# Designing a minibinder for holo-[acyl-carrier-protein] synthase

The target was holo-[acyl-carrier-protein] synthase from a Thermoprotei archaeon.

Target sequence: MIVGIGVDVEEIERFRCMKAGVRRRVLRRILTKEELDYCMRFRDPWPHVTARFCAKEALVKALGLERGVAAVKRWREVEVRGNPPRIRLRGNLLRLTLNLNVTSIYLSLSHSKHVAIAVVVLEAA

Starting binder: GFSLSLSINSKDPEEIQKRIKEFAKEFKKEFGGISEEDMELLQKFFEFLAKELGEYLKEEKKKFN

Modelled complex:
Amino acid sequence: MIVGIGVDVEEIERFRCMKAGVRRRVLRRILTKEELDYCMRFRDPWPHVTARFCAKEALVKALGLERGVAAVKRWREVEVRGNPPRIRLRGNLLRLTLNLNVTSIYLSLSHSKHVAIAVVVLEAA
Amino acid sequence: GFSLSLSINSKDPEEIQKRIKEFAKEFKKEFGGISEEDMELLQKFFEFLAKELGEYLKEEKKKFN
């Protein structure tokens, strides 16, 4: 049974055009080390960075969560890993999905020249 | 900058269809004279949902394409 769907679309220029000092701080708050290392292997990392941000936002939206006190921690609780990319959860978000009996988390990532999109579908037993 | 989002927490297939259809309109509107790349993103979005939502979204995919 599908229990949630989240979608997020973001302009890639948001990350590409950030001032370097600000961008470094933002990326460390959003991405795990492994995610950042993976994105930076590409000649143009910003579509991949933006898509991962979209994936984290889409997951939170699929869960119907408001951004509370722990919003920054929630981004790093969602990690996009593997090929094909899949979501791995930890911390409070992992516990929440277990409490909701979520059995499957489906992720799709894509980008064009200007935007990235992520779609998350949550399935429960 | 621009950001577009969708959150659906309904189990009703007709409500899910309606929300997805509204999102597609907003996506098209926000990206202006839709580029081929942006149209491809929209098509991938609907194809992914059709795959994950089974027969019901396959019917909606035919209507959009």

All structures and changes in binding were computed, and none was confirmed by experiment.

## The binder's strand and helices

Under two replacements, serine 7 to arginine in the strand and lysine 18 to arginine in the first helix, the interface was predicted to weaken. Neither this design nor the starting binder could be placed reliably on the target, so contacts offered no explanation. The starting binder remained the current lead.

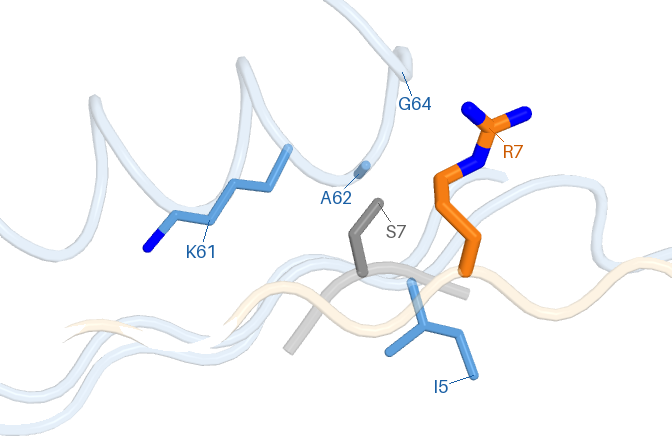
Serine 7 (gray) to arginine (orange), with target Ile5, Lys61, Ala62 and Gly64 (blue). Here and below, any dashes link polar atoms that lie close in one sampled model; the text counts only contacts that most of the models share.

Following phenylalanine 27 to methionine in the first helix and glutamate 52 to lysine in the second, predicted binding was enhanced. A defined complex emerged, with Met27 against target Val9 and Lys52 against target Tyr106. Either flexible side chain may have improved the fit, and both were kept.

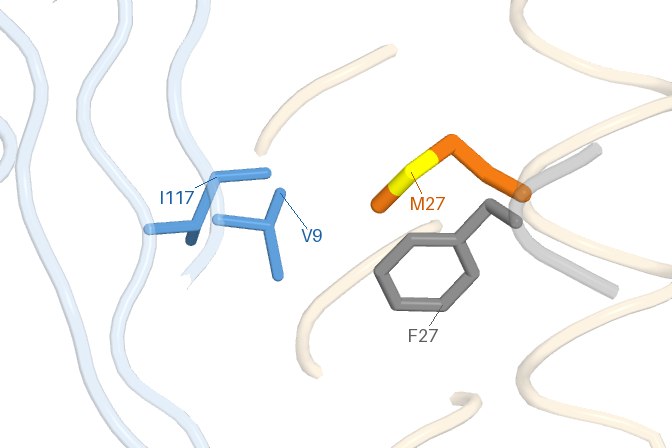
Phenylalanine 27 to methionine, with target Val9 and Ile117.

Serine 5 to alanine, serine 7 to arginine and aspartate 38 to valine together brought a predicted gain in complex formation. The binder shifted: Ala5 stayed against target Lys61, while position 7 moved its hydrogen bond from the backbone of target Lys61 to that of Ala62. In the second helix, position 38 traded a hydrogen bond to target Ser112 for nonpolar contact with Val115. All three were carried forward, their separate contributions unknown.

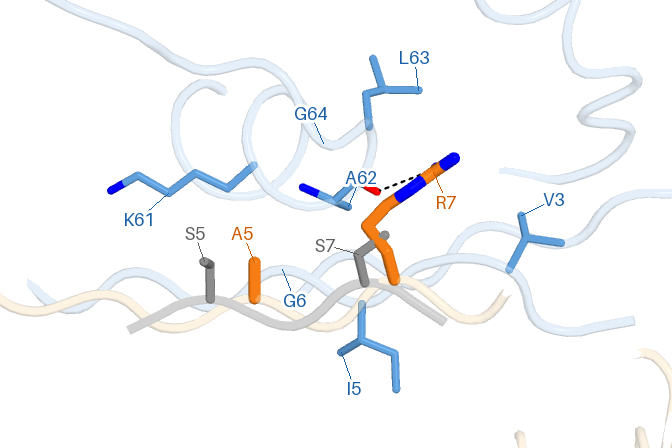
Serine 7 to arginine and serine 5 to alanine, with target Lys61 to Gly64, the old binder superimposed on the new pose.

The predicted effect of leucine 4 to methionine, judged against the current lead, was an improvement. Both residues paired with target Val7 through the backbone, so the contacts did not explain the gain. Met4 was kept.

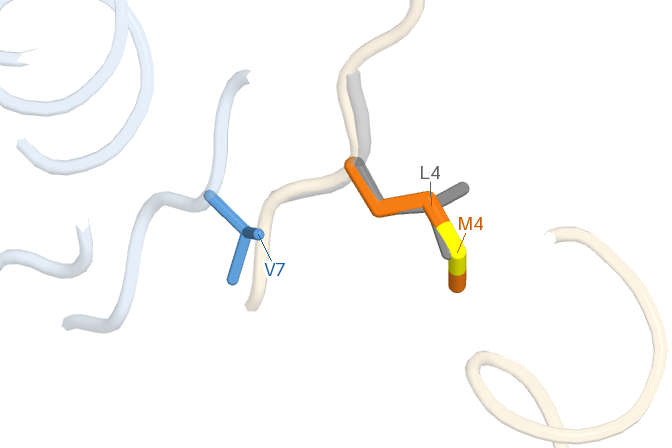
Leucine 4 to methionine, with target Val7.

## Contacts along the target's strands

Under lysine 11 to valine and leucine 41 to arginine, the modelled interface became much weaker, with no reliable placement. Lys11, in a loop, had touched target Met1, and Leu41 had lain against target Ser110 to Ser112, Val115 and Ile117. A charge probably suited that partly nonpolar patch poorly, although it was not tested alone. Both were discarded.

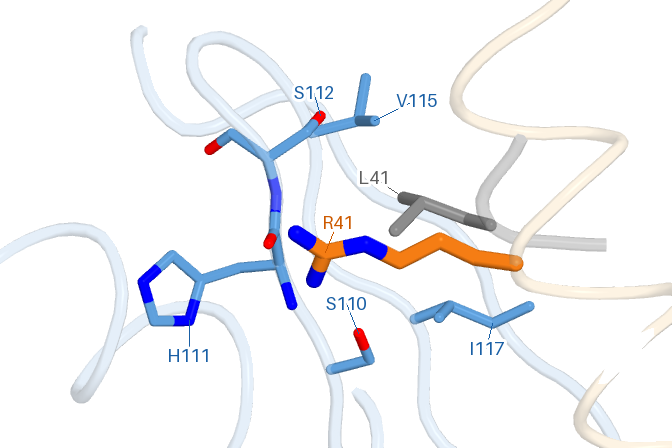
Leucine 41 to arginine, superimposed on the earlier pose, with target Ser110 to Ser112, Val115 and Ile117.

Following isoleucine 8 to tyrosine, predicted binding was greatly reduced. Ile8 had rested on target Val3 and paired with its backbone, whereas Tyr8 gave no dependable complex. The branched, strand-favoring isoleucine probably fitted better than a bulky ring, and it stayed.

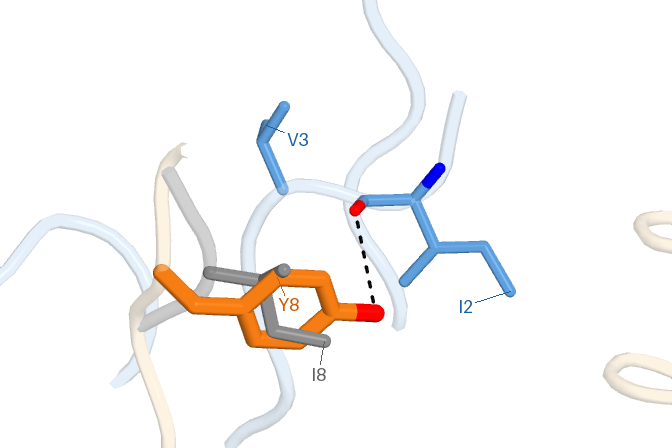
Isoleucine 8 to tyrosine, with target Ile2 and Val3.

Methionine 4 to phenylalanine with lysine 52 to arginine brought a large predicted loss. Phe4 preserved the backbone pairing, and Arg52 added a hydrogen bond to target Tyr106 and a salt bridge to Glu123. These apparently favorable contacts did not explain the result, and the current lead stood.

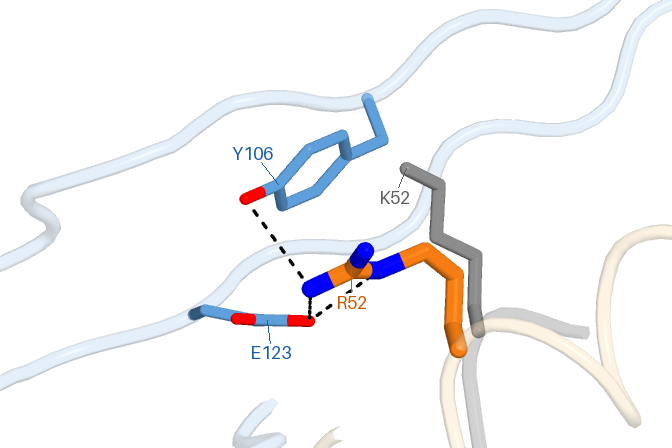
Lysine 52 to arginine, with target Tyr106 and Glu123.

## The second helix

The computed effect of glutamate 37 to tyrosine with tyrosine 56 to isoleucine was a large reduction in binding. Glu37 had hydrogen-bonded to the target from Ser112 to Val115, whereas Tyr37 only grazed target His111 and Ser112. Ile56 lost the contact Tyr56 had made with target Met1 and Ile2, perhaps for lack of reach. Neither was kept.

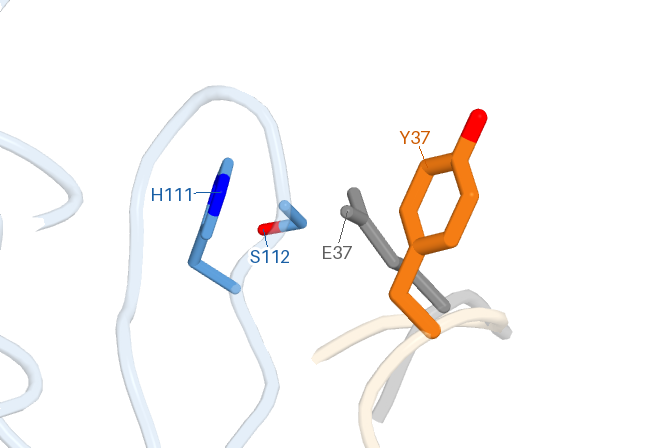
Glutamate 37 to tyrosine, with target His111 and Ser112, the old binder superimposed on the new pose.

Under glutamate 37 to methionine and phenylalanine 48 to glycine, the predicted interface became far weaker, and the binder's position uncertain. Phe48 had covered target Tyr106 to Ser108 and Val119. Glycine removed that ring and may have loosened the helix, while methionine lacked glutamate's hydrogen-bonding carboxylate. The pair was rejected.

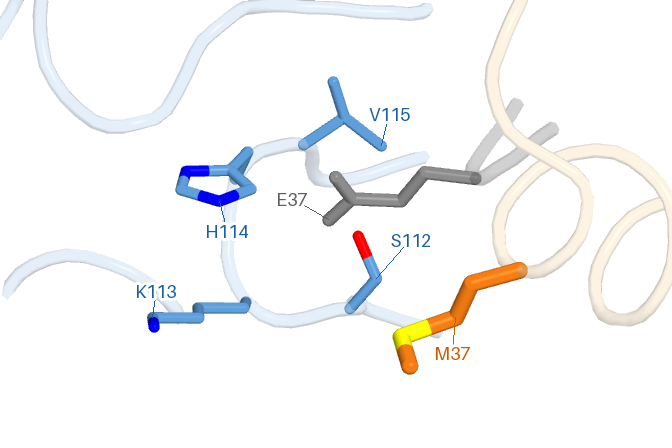
Glutamate 37 to methionine, with target Ser112 to Val115.

## Beside target Lys61 and Ile5

Following alanine 5 to tyrosine, predicted binding was reduced. Both side chains lay against target Lys61, so the ring gained no new partner, but the cause of the loss was unclear. Ala5 stayed.

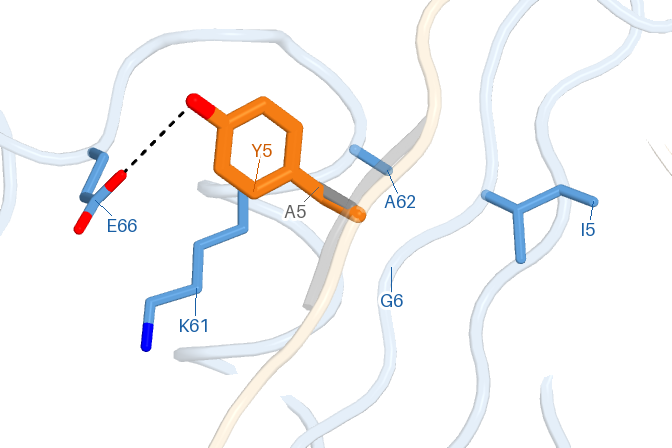
Alanine 5 to tyrosine, with target Lys61, Ala62 and Glu66.

For phenylalanine 23 to tyrosine, the predicted consequence was a large loss, with no well-defined complex. Phe23, in the first helix, had nestled against target Ile5 and Val7, where an added hydroxyl probably lacked a polar partner. Phenylalanine was retained.

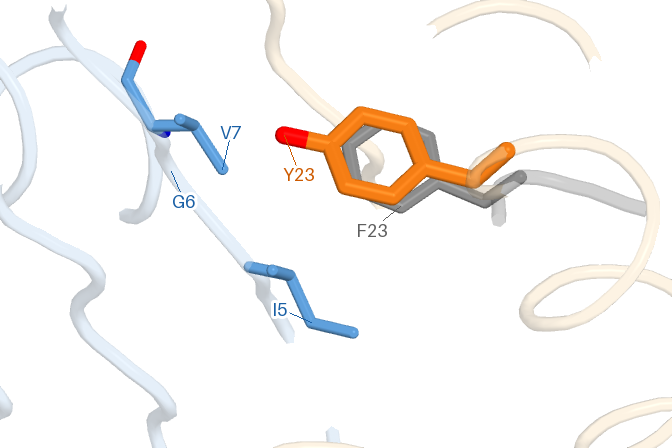
Phenylalanine 23 to tyrosine, with target Ile5, Gly6 and Val7.

## Around the target's Ser112 loop

The predicted effect of glutamate 37 to leucine with phenylalanine 48 to tyrosine was a large reduction in binding. Leu37 touched target His111 and Ser112 without hydrogen bonding. Tyr48 bonded to target Glu123 and reached Val121 but left Leu107, Ser108 and Val119, possibly a poor exchange. Both were dropped.

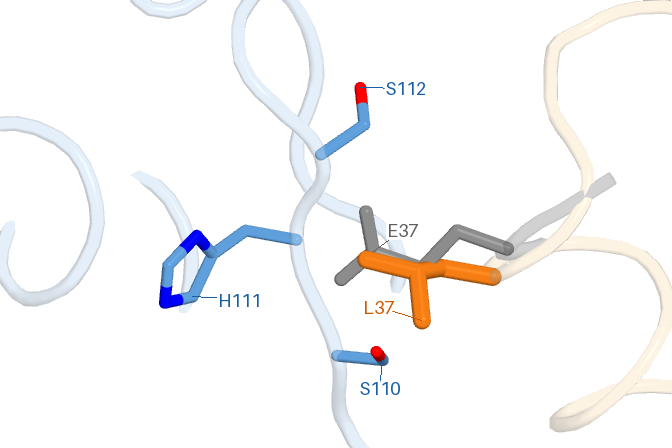
Glutamate 37 to leucine, with target Ser110 to Ser112, the old binder superimposed on the new pose.

Under serine 3 to glycine, glutamate 37 to phenylalanine and phenylalanine 48 to aspartate, the modelled interface became much weaker. Gly3 lost the hydrogen bond to target Lys61, Phe37 substituted packing for the bonds to the loop, and Asp48 made no lasting contact. Any of these could have contributed, and none was kept.

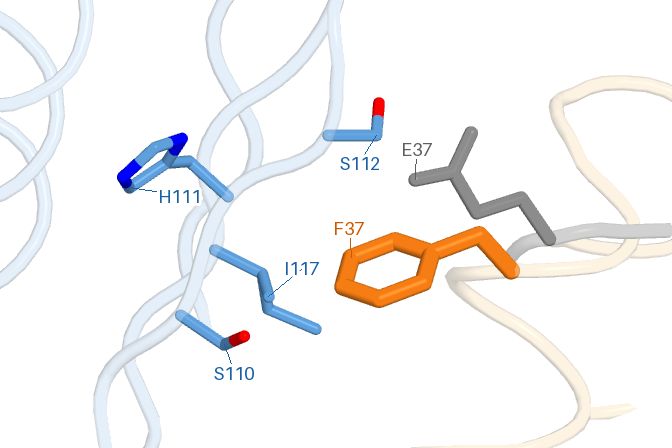
Glutamate 37 to phenylalanine, with target Ser110 to Ser112, the old binder superimposed on the new pose.

Following glutamate 37 to tyrosine alone, predicted binding was essentially unaltered. Tyr37 lay against target His111 and Ser112, and new contacts elsewhere, including binder Ile34 with target Val115, may have offset the lost hydrogen bonds. This suggested that the earlier paired loss owed more to tyrosine 56 to isoleucine. The current lead kept Glu37.

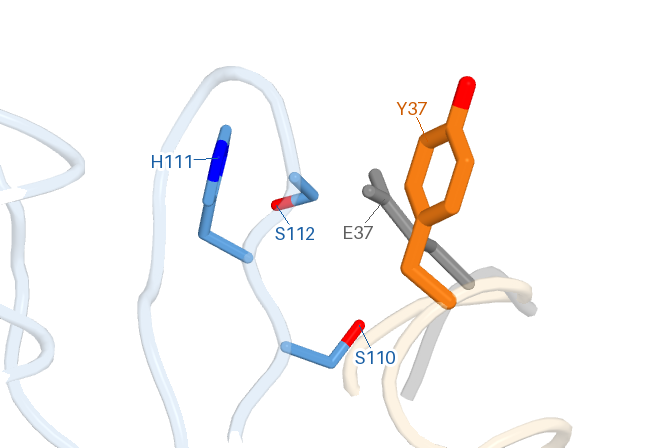
Glutamate 37 to tyrosine, with target Ser110 to Ser112, the old binder superimposed on the new pose.

## The start of the strand and the helical face

Serine 3 to arginine with phenylalanine 31 to leucine brought a predicted loss in complex formation. Arg3 formed a salt bridge with target Glu57 but placed its positive charge near Lys61, serine's former hydrogen-bond partner. The smaller Leu31 still touched target Val9 but no longer Val7. Repulsion or lost packing could have been responsible, and neither replacement was adopted.

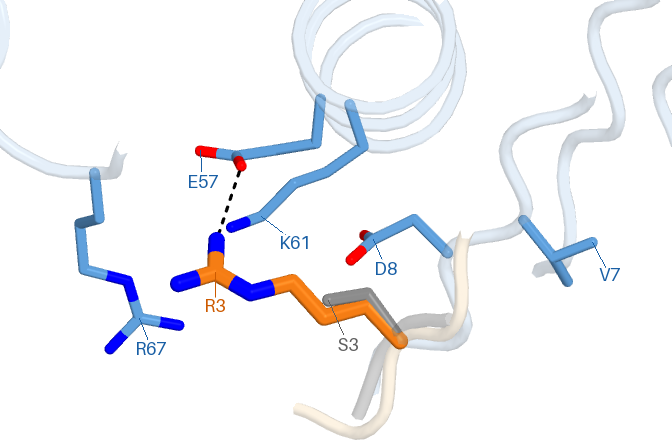
Serine 3 to arginine, with target Asp8, Glu57 and Lys61.

The predicted effect of phenylalanine 2 to tyrosine with phenylalanine 45 to alanine, judged against the current lead, was a large improvement. Tyr2 preserved the backbone pairing with target Val9. Phe45 had pressed against target Val7 and Val119, whereas Ala45 only brushed Ile117 and Val119, and binder Leu49 now reached target Val119. Removing the ring may have let the second helix settle, although neither replacement was tested alone. Both were carried forward.

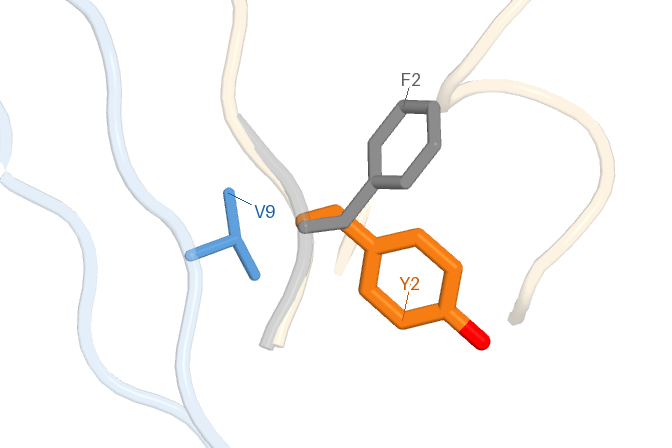
Phenylalanine 2 to tyrosine, with target Val9.

Under phenylalanine 23 to alanine and glutamate 37 to lysine, the predicted interface became far weaker, and the binder could not be placed with confidence. Alanine removed the ring that had met target Ile5 and Val7, and lysine reversed the charge beside target Lys113. Either could have been harmful, and both were discarded.

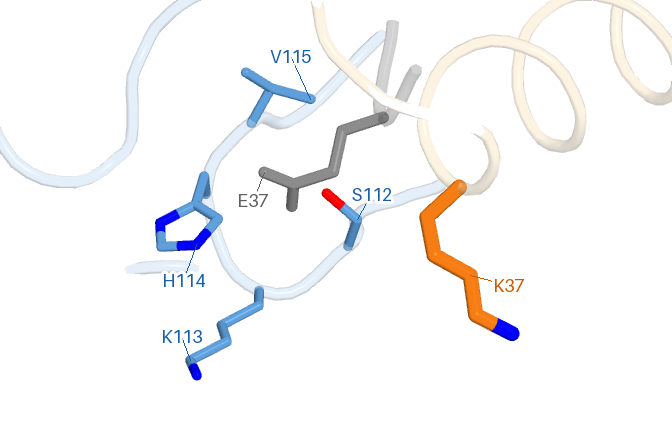
Glutamate 37 to lysine, with target Ser112 to Val115.

## The whole interface

The best design carried Tyr2, Met4, Ala5, Arg7, Met27, Val38, Ala45 and Lys52, and was predicted to bind far better than the starting binder.

Final sequence: GYSMALRINSKDPEEIQKRIKEFAKEMKKEFGGISEEVMELLQKAFEFLAKKLGEYLKEEKKKFN

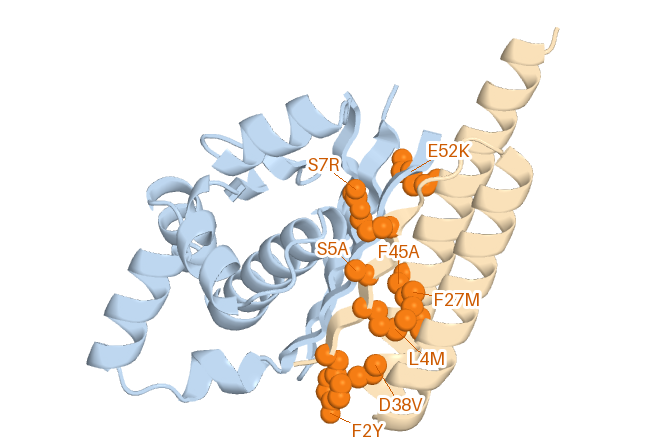
The final complex, with the target pale blue, the binder pale orange and side chains that differ from the start as orange spheres.

The predictions favored a binder strand whose residues 2, 4, 6 and 8 paired with the backbone of target Val9, Val7, Ile5 and Val3, with methionine at 4 and isoleucine at 8. Beside target Lys61, they favored designs with small residues, Ser3 and Ala5.

On the helices, they favored a largely nonpolar face. Binder Phe23, Met27 and Phe31 covered target Ile5, Val7 and Val9, while binder Leu41, Phe48 and Leu49 met the target strands between Tyr106 and Val119, with alanine at binder position 45. Binder Lys52 lay on target Tyr106, and binder Tyr56 reached target Met1 and Ile2. Position 37 accepted either a hydrogen-bonding glutamate or a tyrosine.

The predictions argued most directly against tyrosine at binder positions 5, 8 and 23. With less certainty, because the replacements came in combination, they also disfavored arginine at 3, 41 or 52 and the loss of Phe48 or Tyr56. An added salt bridge was no guarantee of better predicted binding.